The binder covers a surface made of several strands, a neighbouring helix and nearby loops, with both nonpolar and charged side chains. This surface belongs to a DUF4347 domain-containing protein from Blastopirellula, and the binder is a nanobody. Nothing here is measured: structures and effects on binding alike come from computation.

Target: MSYGQMILLTAADPWDLERLEAHLCADCEAEPEIGMLISSSPEGARFLELQWEDWAIAVVYESGDIVRQESAEIAQSFAEFREDQERIANCSQRIIVMASDDPEMEHFHDFALLIESLEKLPGAVLFDPENETFS

Starting nanobody: QVQLQESGGGLVQAGGSLRLSCAASRSNVIYRSMNWYRQPPGMQRELVATITLAGHTDYADSVKGRFTISRDRARNTVYLQMNSLKPEDTGVYYCNAEAYTFETARLSDYWGQGTQVTVSS

Structure prediction before any mutation:
């Protein structure tokens, strides 16, 4: 079983990992068993990591022209009948949520709570790239 | 870990067709694009075709109208249909994915091992 979610942040206000960490801590809906911290991958990429004893989530923030180009493509292909299609198409910042393997789905509730907390961010639009759907 | 496995290569006469397949791992991976590259003998690897997350396709000028990239999401497989093959199309064809994984926490490139395509005159 895999978990994955893209959150398009359609508001202009800039975000970063430190603001995301502060939001998640203040909202307190996602409760990792071990903790939450900003980490670096071996290649030097920074991300926010939420840890349980046997599972973990990486939350990545991205911004810039590539994000805007891809947001425009997503809007064109999948947001045709949405009233916010143009706002989605112009989105230049996003969050990517990825999780370690959870084949027995023991952590689906934890994942859902994290996504609900991120959905509260200003202008958040949830996009599931695997199923090509907005929620 | 992203694993890409190509198949479908072989020897074919000029004017013939081949369909390459690339089976991709499904676990905890967000694929931004799936791509086919080729490396002709004695030359550098070059992009042949791409299909993005949103389904947009693009092709090298040398293969436009002859090659078609497509994707089967249920099987997590990308195909390259190669028609009207020419001796110039000879080379090793590689599947490539630009993807996010938990292990790298960033957009990264993943490569298959390659499959040989040989077009005889």
């Amino acid at each position: 079983m895999s978990y994955g979610q893209m959150i398009l942040l359609t508001a202009a206000d800039p975000w970063d990992l430190e603001r995301l960490e502060a939001h998640l801590c203040a909202d307190c809906e996602a409760e990792p068993e071990i903790g939450m911290l900003i980490s670096s991958s071996p290649e030097g990429a920074r991300f926010l990591e939420l840890q349980w004893e046997d599972w973990a989530i990486a939350v990545v923030y991205e911004s810039g022209d590539i994000v805007r180009q891809e947001s425009a493509e997503i809007a064109q292909s999948f947001a045709e009948f949405r009233e916010d299609q143009e706002r989605i198409a112009n989105c230049s910042q996003r969050i990517i949520v990825m999780a370690s393997d959870d084949p027995e789905m023991e952590h689906f509730h934890d994942f859902a709570l994290l996504i609900e907390s991120l959905e509260k961010l200003p202008g958040a639009v949830l996009f599931d790239p695997e199923n090509e759907t907005f929620s | 870990q992203v694993q890409l496995q190509e198949s479908g290569g072989g020897l074919v006469q000029a004017g013939g067709s081949l369909r390459l397949s690339c089976a991709a791992s499904r676990s905890n991976v967000i694929y931004r694009s799936m791509n086919w590259y080729r490396q002709p003998p004695g030359m550098q690897r070059e992009l042949v075709a791409t299909i993005t997350l949103a389904g947009h396709t693009d092709y090298a000028d040398s293969v436009k109208g002859r090659f078609t990239i497509s994707r089967d999401r249920a099987r997590n497989t990308v195909y390259l249909q190669m028609n009207s093959l020419k001796p110039e199309d000879t080379g090793v064809y590689y599947c490539n994915a630009e993807a996010y994984t938990f292990e790298t926490a960033r957009l990264s490139d993943y490569w298959g091992q390659g499959t040989q395509v040989t077009v005889s005159s």

Numbering runs sequentially along each chain, not by an antibody scheme. Each design edits the parent sequence, the best nanobody so far, which changes only when a design improves on it.

## Design 1: N28→V, F102→I

N28, in CDR1, hydrogen-bonds to target D101 and the backbone of target Y3 and S100. F102, in CDR3, covers target residues 56–58 and 98–100. If we introduce both edits, we see looser predicted binding. V28 finds no lasting partner and I102 covers less surface. Either loss could be responsible.

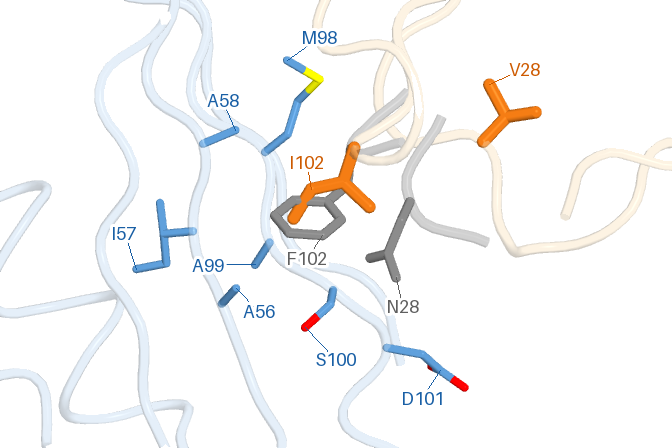
N28→V and F102→I near target A56, M98 and D101, with old side chains gray, new ones orange and target residues blue. Here and below, any dashes link polar atoms that lie close in one sampled model; a bond that most other predictions lack is treated as absent in the text.

## Design 2: A105→G

A105, in CDR3, rests against target F47. The edit appears detrimental to predicted binding. Glycine only grazes the ring, suggesting that alanine's methyl group provides useful nonpolar contact.

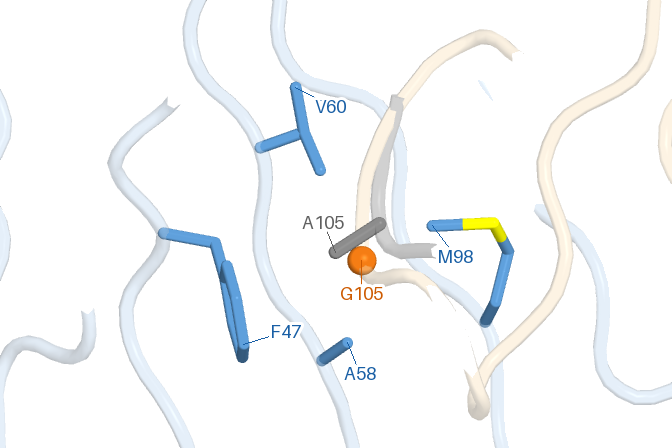
A105→G beside target F47, A58 and V60.

## Design 3: Y100→V, R106→L

In CDR3, Y100 hydrogen-bonds to target E62 and R94 and lies against I96 and M98, while R106 touches target E43 and A45. Computationally, this binder compares very unfavorably with the parent sequence. L106 keeps arginine's partners, but V100 keeps only target M98. Losing tyrosine's reach and hydroxyl is the likelier cause, though the edits are not separated.

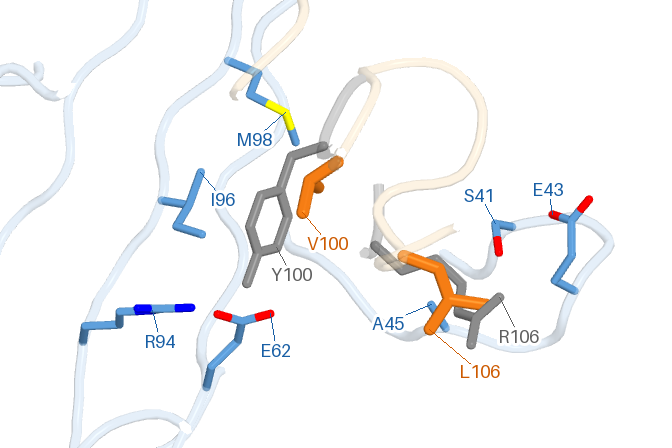
Y100→V and R106→L near target E43, E62, R94 and M98.

## Design 4: Y100→R, R106→Y

The same residues, facing target E62 and E43 respectively, now trade identities. In terms of predicted binding, this is a step backward. Y106 gains a hydrogen bond to target E43. R100 forms a salt bridge with target E62 but sits near the target's positive R94 and loses M98, which may outweigh the gains.

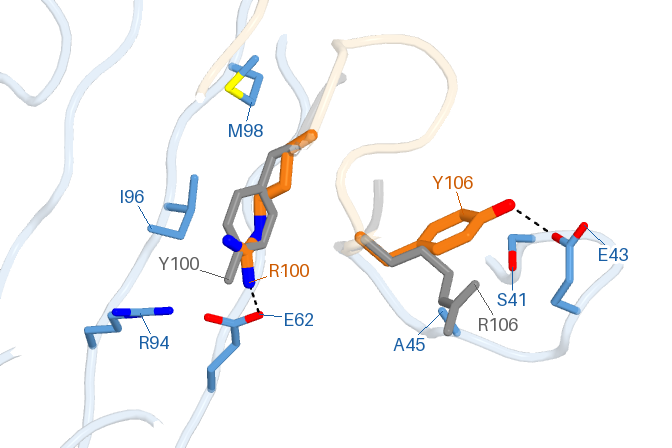
Y100→R and R106→Y near target E43, E62 and R94.

## Design 5: S27→N, N28→D

Both CDR1 residues hydrogen-bond to target D101, and N28 also holds the target backbone. If we make these edits, the model shows much looser binding. N27 merely brushes the surface, and D28 touches target S2 without the former hydrogen bonds. Aspartate lacks asparagine's side-chain donor and may be repelled by target D101, although N27 could share the blame.

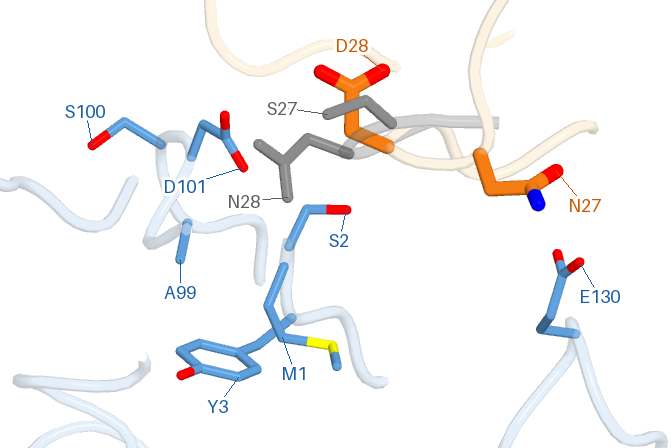
S27→N and N28→D near target S2, Y3 and D101.

## Design 6: I30→N

I30, in CDR1, sits against target G4 and P129. The edit appears strongly detrimental to modelled binding. N30 retains only P129, and binder N28, L53 and H56 each lose a contact. A nonpolar side chain here probably helps seat the surrounding loops.

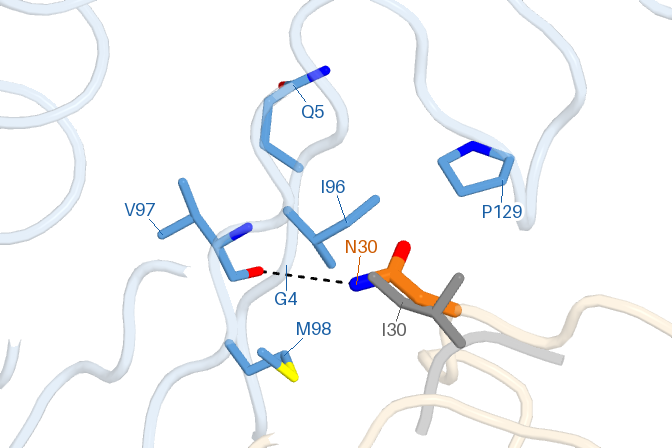
I30→N beside target G4, Q5 and P129.

## Design 7: R106→K

R106 lies along target E43 and A45. Computationally, the lysine variant binds comparably to the parent sequence, which stays unchanged. Lysine preserves the charge and both contacts, plausibly explaining the tie. Binder H56 loses its hydrogen bond to target S77 at no evident cost.

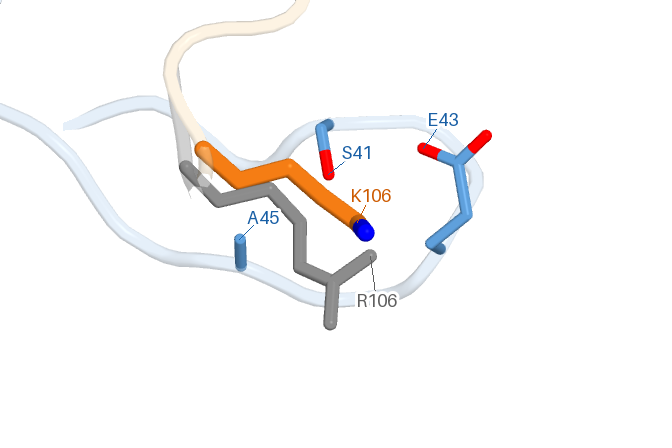
R106→K beside target S41, E43 and A45.

## Design 8: A54→F

A54, in CDR2, nestles against E73 and I74 on the target helix, its backbone hydrogen-bonded to target S77. For predicted binding, the edit is a large step backward. The model cannot place this variant reliably, so its contacts are unknown. The ring may simply be too big.

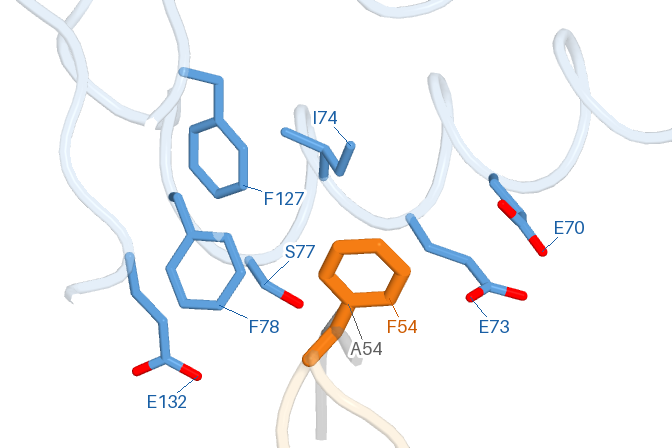
A54→F near target E73, I74 and S77.

## Design 9: S27→H, A105→V

S27 hydrogen-bonds to target D101, and A105 meets target F47. With both edits, we see weaker predicted binding. These contacts survive, and H27 adds a hydrogen bond to the backbone of target M1. However, CDR2 loses contacts with target F127 and S77. Extra bulk may shift the binder, but the contacts offer no clear explanation.

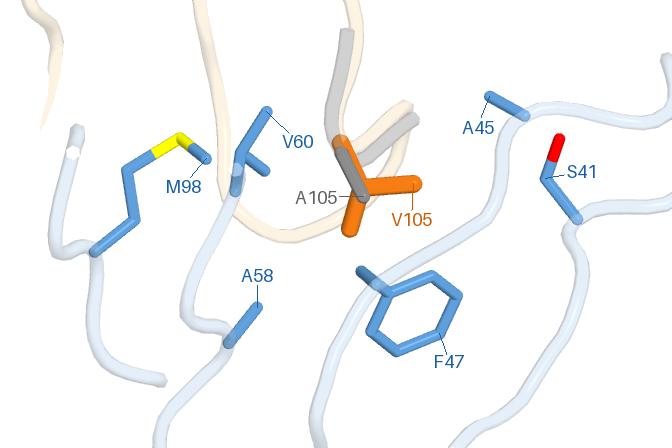
A105→V beside target F47, A58 and V60.

## Design 10: S27→Y, A105→N

These edits again replace the partners of target D101 and F47. Together they appear highly detrimental to computed binding. No trustworthy arrangement of the complex emerges, so crowding by tyrosine and a polar amide on a nonpolar patch are only possible explanations.

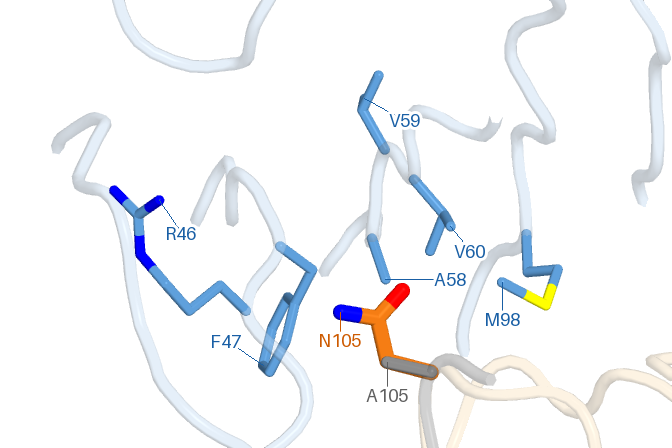
A105→N, overlaid on the earlier design's pose, near target F47, A58 and V60.

## Design 11: H56→R

H56, in CDR2, touches target E73 and Q76 and hydrogen-bonds to S77. Computationally, the arginine variant compares favorably with the parent sequence, and the edit is carried forward. R56 forms a salt bridge with target E73, a charge pairing that probably outweighs the lost hydrogen bond.

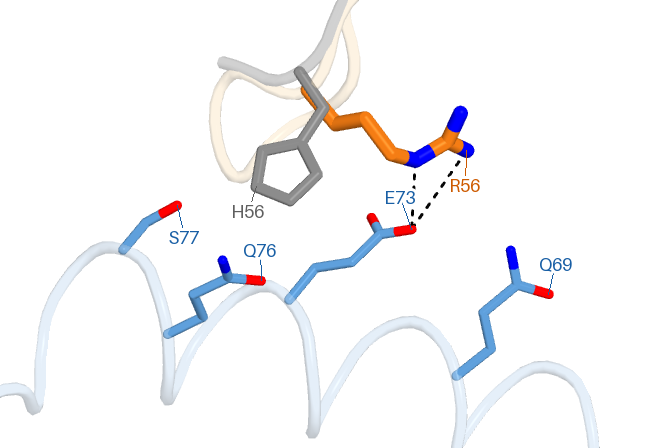
H56→R beside target E73, Q76 and S77.

## Design 12: S27→N, A105→D

In the new parent sequence, S27 has no stable partner, while A105 still meets target F47. In terms of predicted binding, the pair is a major setback. N27 remains unengaged, D105 sits against target F47, and binder N28 loses its hydrogen bond to target S100. Burying a charge is probably costly, but S27→N also occurs in design 5 and may contribute.

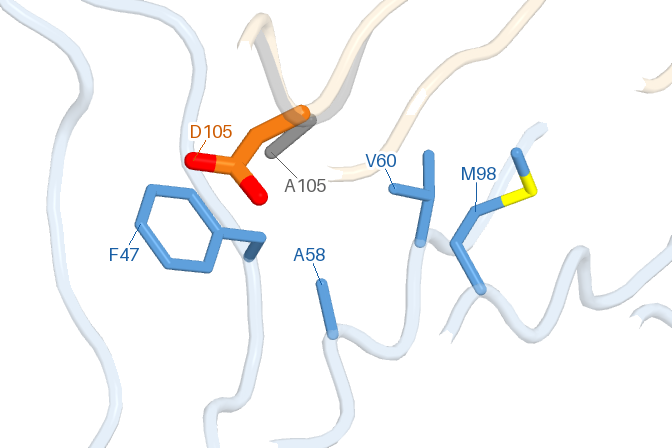
A105→D beside target F47, V60 and M98.

## Design 13: A105→G

The methyl group facing target F47 is removed again, now with binder R56 present. When we introduce this edit, predicted binding loosens. G105 scarcely reaches target F47 and V60, and binder N28 lets go of target S100. The repeat supports a role for this small nonpolar contact.

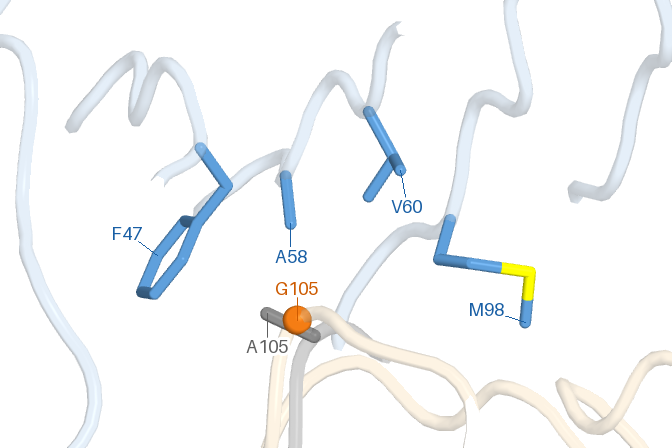
A105→G near target F47 and V60.

## Design 14: G55→R

G55, in CDR2, makes no persistent contact with the target. The edit appears beneficial to predicted binding and joins the parent sequence. R55 lies against target F78 and forms a salt bridge with target E132, although binder L53 loses target F127. Arginine's length probably lets it reach surface that glycine leaves unused.

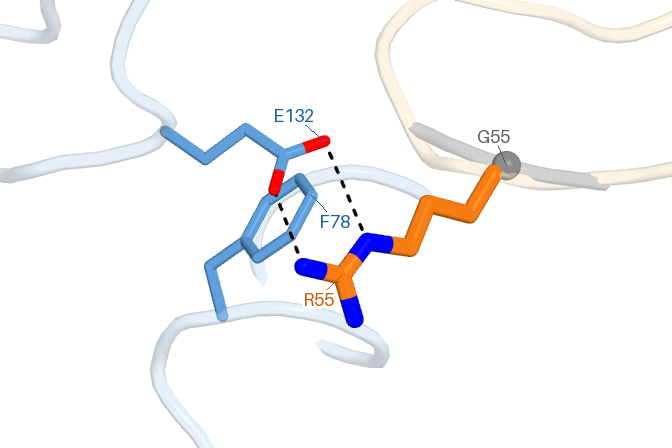
G55→R beside target F78 and E132.

## Design 15: Y100→E, F102→I

Y100 links target E62 and R94, while F102 covers the patch around target A58 and M98. Computationally, this variant binds less well than the parent sequence. I102 keeps phenylalanine's partners this time, but E100 loses the hydrogen bonds and puts negative charge beside target E62. That mismatch is the likelier cause, though neither edit is tested alone.

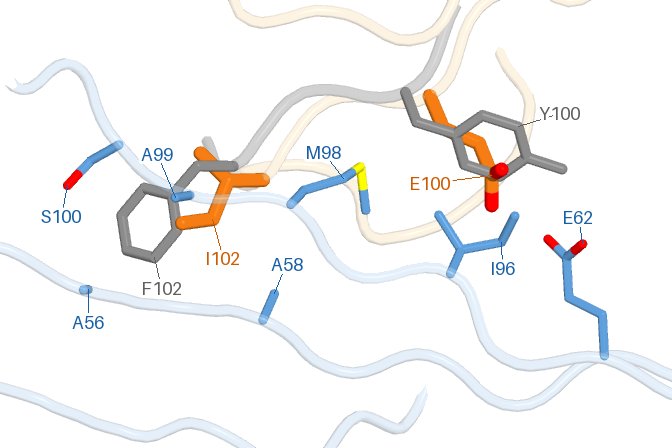
Y100→E and F102→I near target A58, E62 and M98.

## Design 16: T101→L, R106→G

In CDR3, T101 grazes target M98 and R106 rests on target A45. In terms of predicted binding, the pair is an improvement, and both edits are kept. Each new residue only skims target M98, so local contacts do not explain the gain. Elsewhere, target E130 gains a hydrogen bond from binder Y31's backbone and a salt bridge with binder R71, suggesting that the nanobody settles differently.

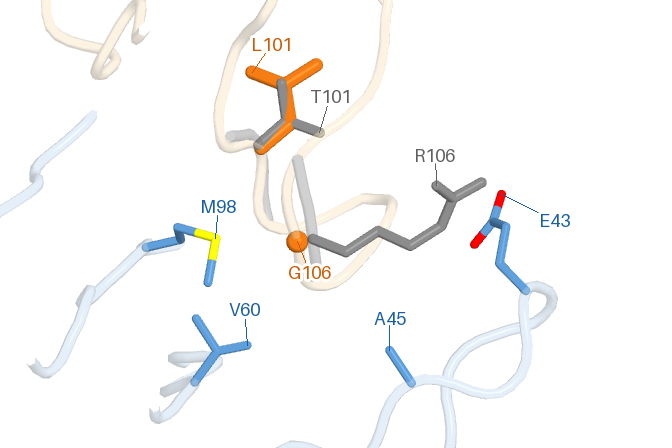
T101→L and R106→G near target E43, A45 and M98.

## What this target wants

The best design is design 16, which carries G55→R, H56→R, T101→L and R106→G. It is predicted to bind far better than the start, with a confidently modelled interface.

Final nanobody: QVQLQESGGGLVQAGGSLRLSCAASRSNVIYRSMNWYRQPPGMQRELVATITLARRTDYADSVKGRFTISRDRARNTVYLQMNSLKPEDTGVYYCNAEAYLFETAGLSDYWGQGTQVTVSS

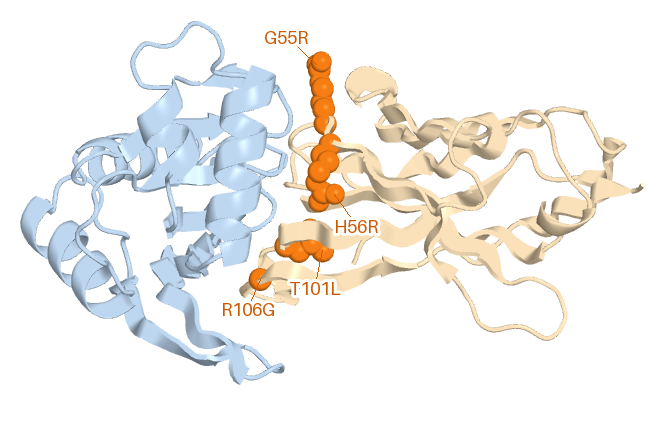
The final complex, with the target pale blue, the binder pale orange and side chains that differ from the start as orange spheres.

The predictions favor positive charge facing the target's glutamates: binder R56 at E73, R55 at E132, R32 at E70, and framework R71 and R73 at E130. They also favor keeping binder Y100, whose neutral hydroxyl suits the opposite charges of target E62 and R94. Designs with a charged or short residue there all fare worse, though each carries a second edit.

Nonpolar contacts appear to need a close fit. The modelled interface uses binder I30 against target P129, A54 against the helix, F102 across the strands and A105 against target F47. The predictions argue against a polar residue at binder position 30, a bulky ring at 54 and glycine at 105. Less directly, paired edits discourage replacing binder N28 or F102, or making position 105 larger or polar, while position 106 appears not to need its arginine.